# Side-chain replacements in a minibinder for a DUF1643 protein

The target is a DUF1643 domain-containing protein from Actinomycetes.

Target sequence: MQASDQRILCAILLNPPLRPAEATISHRNLIVALPLTGCSRLKIANLVDLPSKDQVELASLEVTEQDLARSRPLLSAAIEDADEVLFAWGTKKLAGTSGRLLDEQAKWMRSLVKPSQRVWMVGGTPRHPSRWRQFVGPEKQRVTGPTFEARLAKVLTNHDLNGPCQEALGNQPVIPMSRRP

Starting binder sequence: MEEEEEEEVFIVIFTNKRGNAIIVEVRRRGNYVIEIILLKRLERASSSDFPYFRLDSDDDDEWKLVNVERLP

Structure prediction before any mutation:
Amino acid sequence: MQASDQRILCAILLNPPLRPAEATISHRNLIVALPLTGCSRLKIANLVDLPSKDQVELASLEVTEQDLARSRPLLSAAIEDADEVLFAWGTKKLAGTSGRLLDEQAKWMRSLVKPSQRVWMVGGTPRHPSRWRQFVGPEKQRVTGPTFEARLAKVLTNHDLNGPCQEALGNQPVIPMSRRP
Amino acid sequence: MEEEEEEEVFIVIFTNKRGNAIIVEVRRRGNYVIEIILLKRLERASSSDFPYFRLDSDDDDEWKLVNVERLP
Repeated sequence: MQASDQRILCAILLNPPLRPAEATISHRNLIVALPLTGCSRLKIANLVDLPSKDQVELASLEVTEQDLARSRPLLSAAIEDADEVLFAWGTKKLAGTSGRLLDEQAKWMRSLVKPSQRVWMVGGTPRHPSRWRQFVGPEKQRVTGPTFEARLAKVLTNHDLNGPCQEALGNQPVIPMSRRP
Repeated sequence: MEEEEEEEVFIVIFTNKRGNAIIVEVRRRGNYVIEIILLKRLERASSSDFPYFRLDSDDDDEWKLVNVERLP
């Protein structure tokens, strides 16, 4: 029975892997992020219940409404149980109907996030964990730090859903939550 | 054979080149990891389980799996 101060982070990924793997890059990176969010328990849920090797294969597999519907109870339960949420399903947009359906699923999932839950992202977008090491590499982000964890901590930030960069309509998302004194 | 939701639980240990260790509990349903609980983080793990210890790499803290134990 876990202690009452074990905080739960729910990470929202795109889809399950085709092969079982206990030590994927995504899992290892999520484990690194977990304490940086103040959490010690991680739940993983997917936007779509359609396994694939990678996003290229997923783009060639037509995503159906039933693939999305199978994920909804799991998404709902995982978000309801969580104290914090991590958006990490990837930033690459799929084309056509699959892309539209996934966008709608993400919007629906976002509506489940409670005002009391902070939303975390790496670099201000729902960046997939398999891309985090590349993103914080010296050439791409110019993030300084002696370790991947130290660099990740500088770009793993929390965001309000009513913040400037998402569903808030008309107003421009001018300042990405910078807190420089 | 669809076995529905048989869940398996593992204790998994990772180390990195700096000698730190992370111990987690991993819950898996079929092929999908559904939950991970951080049990302990050890700075500078010592002992003979440290044979690939490598200092000085400041840009590579790759976590390498060194032990998996399935719980009953």

All structures and effects on binding here are computer predictions, not measurements.

## 1. What happens with N to D at binder position 31 and Y to F at position 32?

The variant scores about level with the starting design, which remains the template. In a binder loop, D31 lies against target P20 just as N31 does. On the binder's third strand, F32 keeps the contact with target P16 and adds P51. Neither the added charge nor the missing hydroxyl appears to matter much beside these prolines.

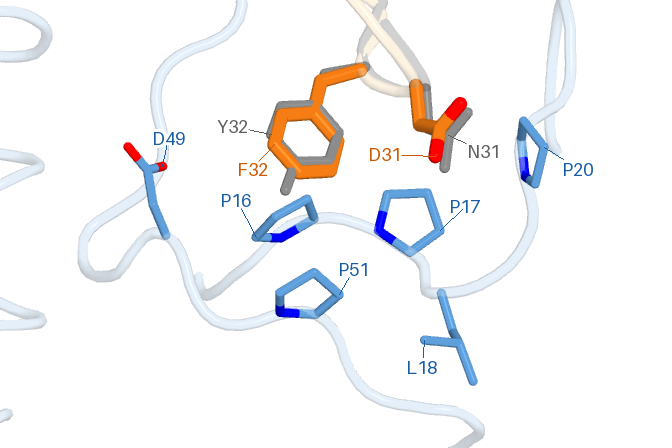
Y to F at position 32 and N to D at position 31 near target P16, P20 and P51, with old side chains gray, new ones orange and target residues blue. Only one of the repeated predictions is pictured each time, with dashes for its possible hydrogen bonds; the description keeps to bonds found in a majority of the models.

## 2. How does the binder fare with R to I at position 18 and D to Q at position 61?

The pair is predicted to impair binding and is dropped. Both sit in binder loops. R18 only grazes target T147, and I18 makes no lasting contact. Binder D61 forms a salt bridge with target R133 and hydrogen-bonds to the backbone of F148 and E149, whereas neutral Q61 merely rests against T147. Losing these polar links is the likelier cause.

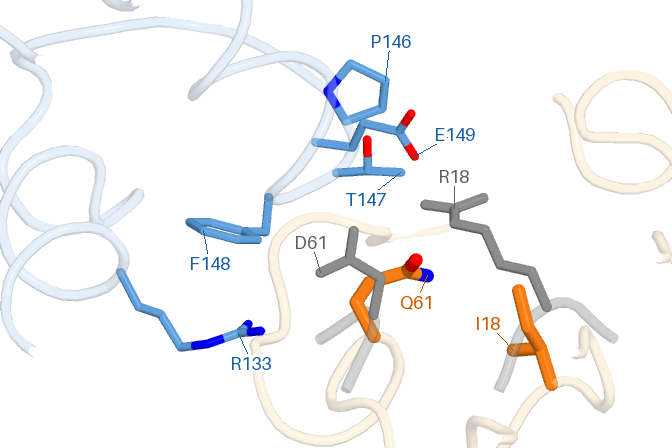
D to Q at position 61 and R to I at position 18, with target R133, T147, F148 and E149.

## 3. What follows from F to T at position 14 and Y to V at position 32?

The modelled interface deteriorates sharply, so the template stands. On the binder's first strand, F14 lies against R28 and I31 of a target helix, which the short, polar T14 scarcely reaches. Binder V32 loses target P16, and the whole binder shifts. Both replacements remove bulk, and either could be responsible.

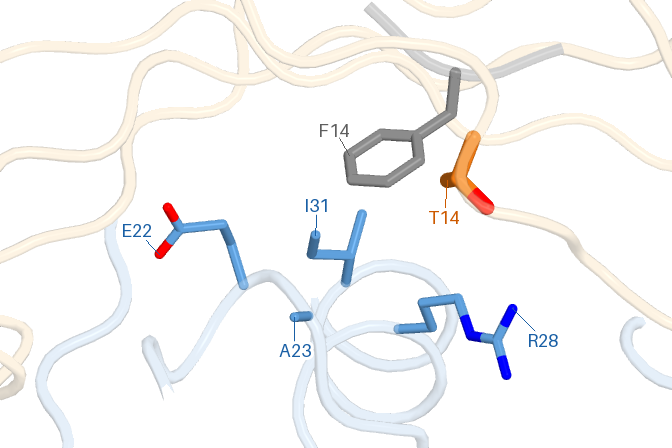
F to T at position 14, with target R28 and I31.

## 4. What about V to I at position 33 and F to E at position 53?

The predicted effect is negligible, and neither is kept. On the third strand, the longer I33 retains target H27 and also reaches E22, without evident benefit. Binder loop position 53 has no stable target contact as either F or E.

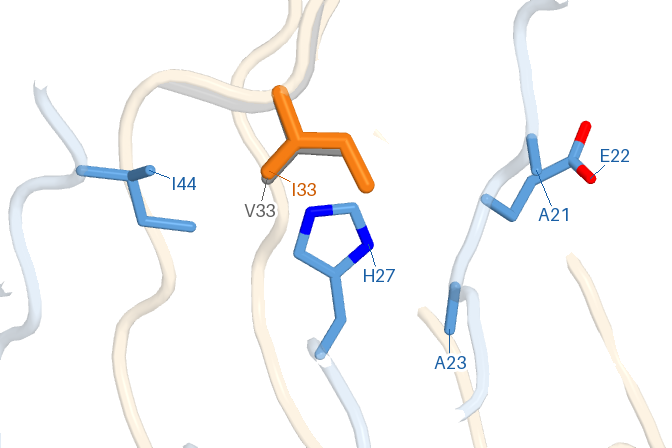
V to I at position 33, with target E22 and H27.

## 5. What do L to W at position 38 and D to F at position 58 do?

This variant scores below the template and is set aside. On the third strand, W38 preserves the leucine's contacts with target P35 and S40 and adds I31, but binder I22 loses its own contact with that isoleucine. In a binder loop, D58 brushes target R151, while F58 finds no steady partner. The large tryptophan may disturb neighbouring packing, or the missing acid may matter near the arginine.

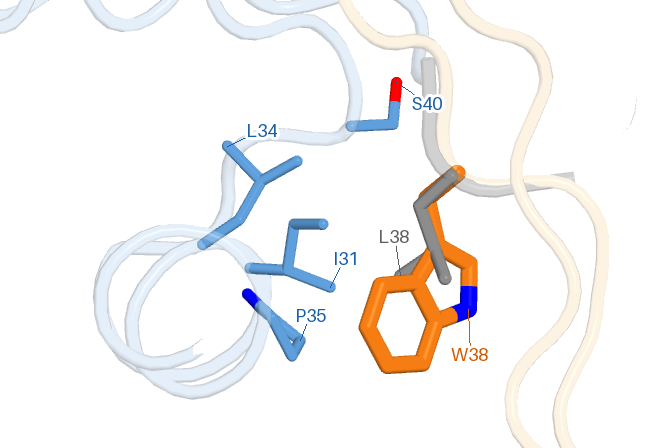
L to W at position 38, with target I31, P35 and S40.

## 6. What comes of Y to N at position 32 and W to F at position 63?

The modelled interface improves, and this variant becomes the template. Binder N32 still touches target P16, and loop residue F63 keeps the backbone hydrogen bond to target R28. Nearby, binder E62 now meets target R133, and D58 forms a salt bridge with R151. That bridge also appears in variants 1 and 4 without a gain, so the contacts do not fully explain the result, and neither replacement can take the credit alone.

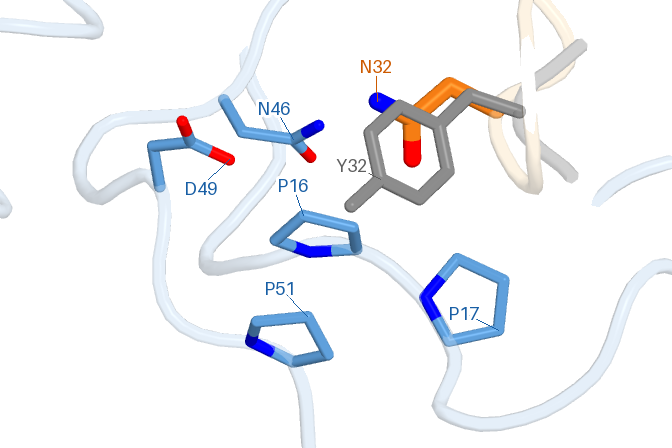
Y to N at position 32, with target P16 and P51.

## 7. What is the effect of E to D at position 35 and D to E at position 61?

The predicted effect is negative, and the template is unchanged. Both acids keep their salt bridges: D35, on the third strand, with target R41, and E61 with target R133. Elsewhere, binder F10, F14 and D58 lose target E22, A23 and P138, respectively. Acid length may influence how the binder sits, though the direct contacts offer no clear explanation.

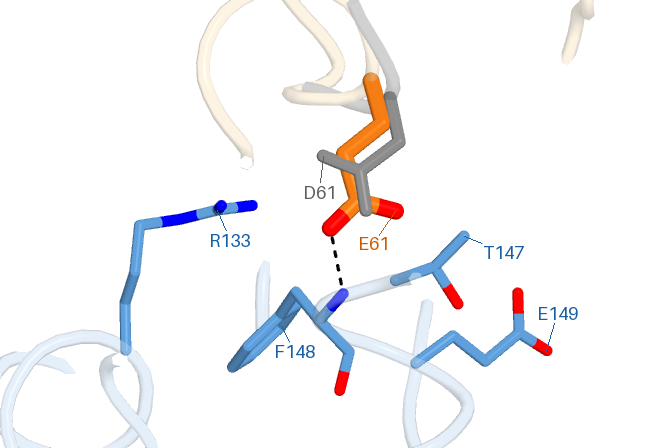
D to E at position 61, with target R133, T147 and F148.

## 8. How do I to L at position 11 and R to K at position 28 play out?

The variant scores much like the template and is not adopted. Position 11, on the first strand, makes no lasting target contact either way. On the second strand, K28 gives up the arginine's contact with target P20 but keeps the salt bridge to E22, suggesting that either positive side chain serves.

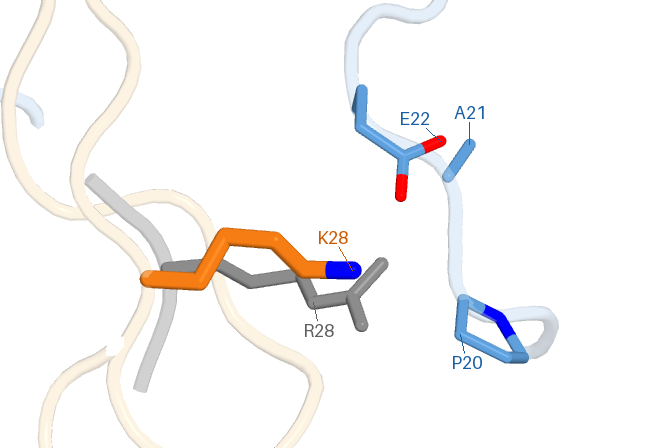
R to K at position 28, with target P20 and E22.

## 9. What happens with R to K at position 18 and N to R at position 32?

Predicted binding hardly moves, so the template stays. Binder position 18 remains at the fringe, near target T147. Binder R32 keeps target P16 and adds a salt bridge with D49. Exposed salt bridges often yield little because both charges must shed water, which may apply here.

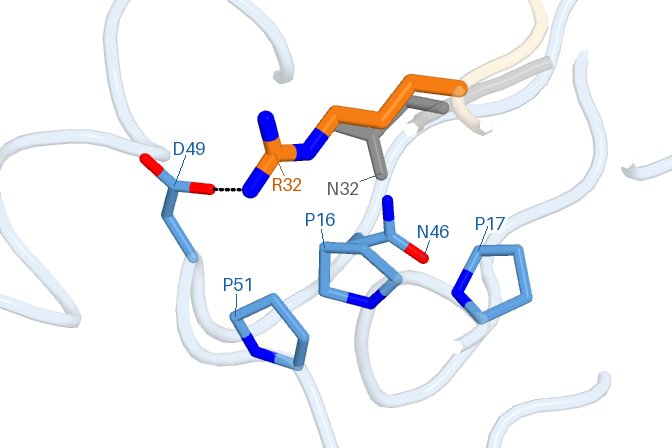
N to R at position 32, with target P16 and D49.

## 10. Where do F to Y at position 14 and L to Y at position 38 lead?

The modelled interface neither improves nor deteriorates appreciably, and both are left behind. Binder Y14 stays against target R28 and I31 and hydrogen-bonds to the backbone of E22. Binder Y38 keeps the leucine's contacts and extends to target I31 and L34. Both rings seem to fit, but binder F10 and N32 lose contacts, perhaps offsetting any gain.

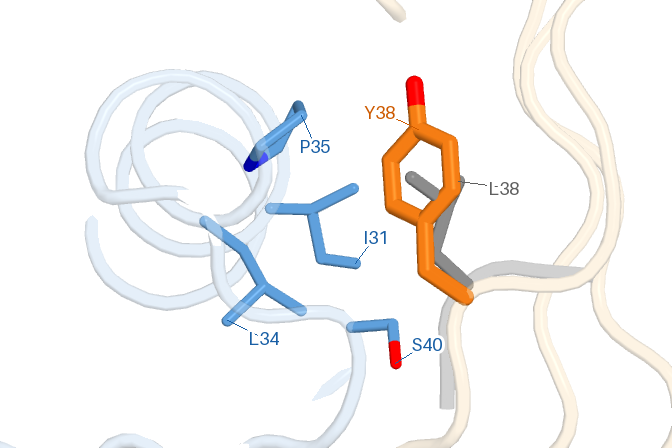
L to Y at position 38, with target I31, L34, P35 and S40.

## 11. What results from R to K at position 29 and L to R at position 38?

These replacements are predicted to impair binding and are discarded. On the second strand, R29 only skims target L74, so K29 has little to lose. Binder R38, however, gives up both the packing against target P35 and the backbone hydrogen bond with S40. A charged side chain probably suits this nonpolar patch poorly.

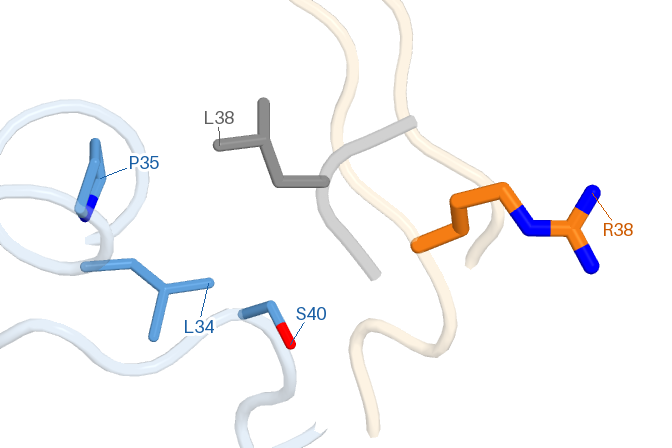
L to R at position 38, with target L34, P35 and S40.

## 12. What about R to V at position 28 and I to T at position 34?

The variant scores far below the template, which is retained. No reliable bound arrangement emerges, so its contacts cannot be read. In the template, binder R28 forms a salt bridge with target E22, which valine cannot do. Binder I34, on the third strand, pairs with target I44 through its backbone, which threonine could in principle preserve. The lost charge is therefore a plausible cause.

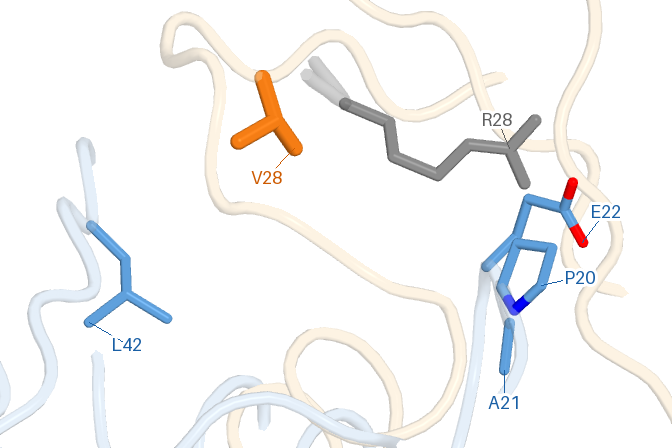
R to V at position 28, overlaid on the template's pose, with target P20, A21 and E22.

## 13. How does the binder fare with V to G at position 24 and R to H at position 41?

The predicted effect is strongly negative, and neither is carried forward. On the second strand, V24 lies against target I31; glycine removes that contact and tends to destabilize strands. On the third strand, binder R41 forms a salt bridge with target E149, which the shorter, mostly neutral histidine loses. Either loss could account for the drop.

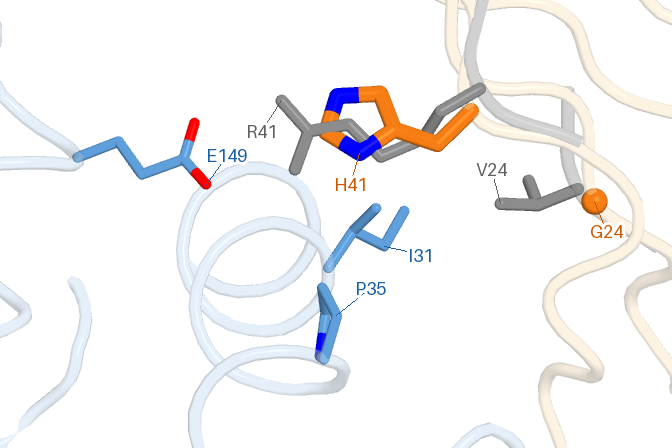
R to H at position 41 and V to G at position 24, with target I31, P35 and E149.

## 14. What follows from F to L at position 14 and R to K at position 28?

The pair is predicted to improve binding, and the variant becomes the template. Binder L14 lets go of target A23 but stays against R28 and I31. Binder K28 keeps the salt bridge with target E22, which binder V33 now touches too. Since K28 brings no gain in variant 8, a better fit of leucine against the helix is a reasonable inference, though the replacements may act together.

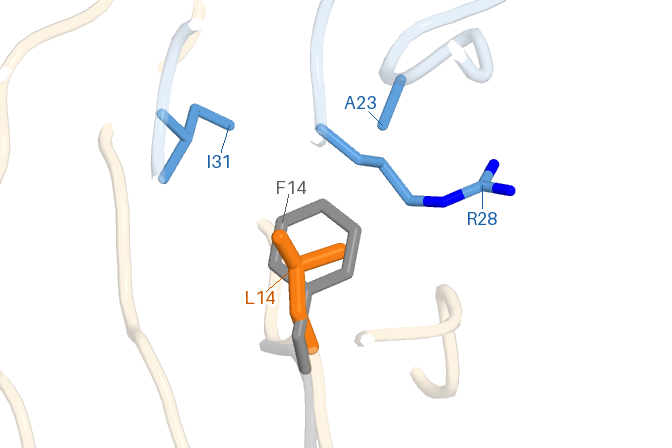
F to L at position 14, with target A23, R28 and I31.

## 15. What do I to T at position 34 and K to V at position 64 do?

The variant scores about the same as the template and is not kept. Binder T34 maintains the backbone hydrogen bond with target I44, and position 64, on the fourth strand, only grazes target R28 as either K or V. This tolerance of threonine points to the valine at position 28 as the main problem in variant 12.

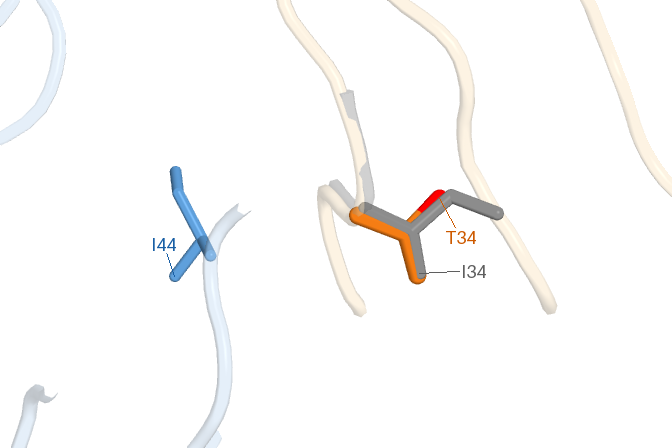
I to T at position 34, with target I44.

## The resulting design and what the target favors

The best design is variant 14, which scores above the start and has a confidently predicted interface. It carries F to L at position 14, R to K at position 28, Y to N at position 32 and W to F at position 63.

Final binder sequence: MEEEEEEEVFIVILTNKRGNAIIVEVRKRGNNVIEIILLKRLERASSSDFPYFRLDSDDDDEFKLVNVERLP

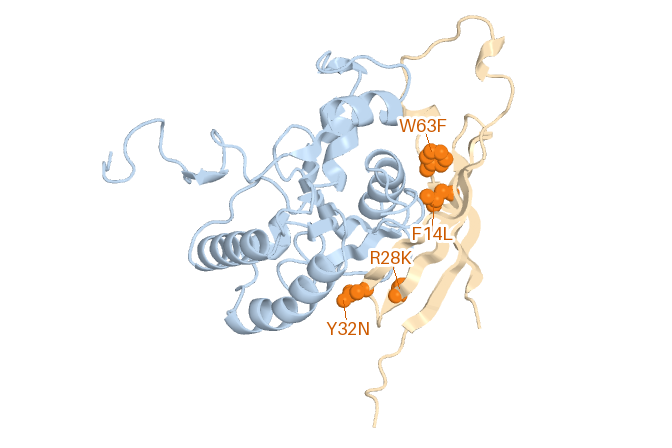
The final complex, with the target pale blue, the binder pale orange and side chains that differ from the start as orange spheres.

The predictions favor a binder strand whose positions 34, 36 and 38 pair through the backbone with target I44, L42 and S40. Beside it, hydrophobic side chains at binder positions 14, 22, 24 and 36 cover target I31. Leucine is favored at 14 and sufficient at 38, against target P35, and tyrosine is tolerated at both. Position 32 accepts varied residues, with asparagine in the best design.

Around this core, the predictions favor complementary charges: binder K or R at 28 for target E22, binder R41 for target E149, binder E35 for target R41, and binder D58 and D61 for the region of target R133 and R151.

As every replacement comes paired with another, the warnings are inferences. The predictions argue against removing those charges, changing acid length at both 35 and 61, shrinking binder position 14 to threonine or 24 to glycine, and placing arginine or possibly tryptophan at 38. Extra contacts alone do not reliably improve predicted binding.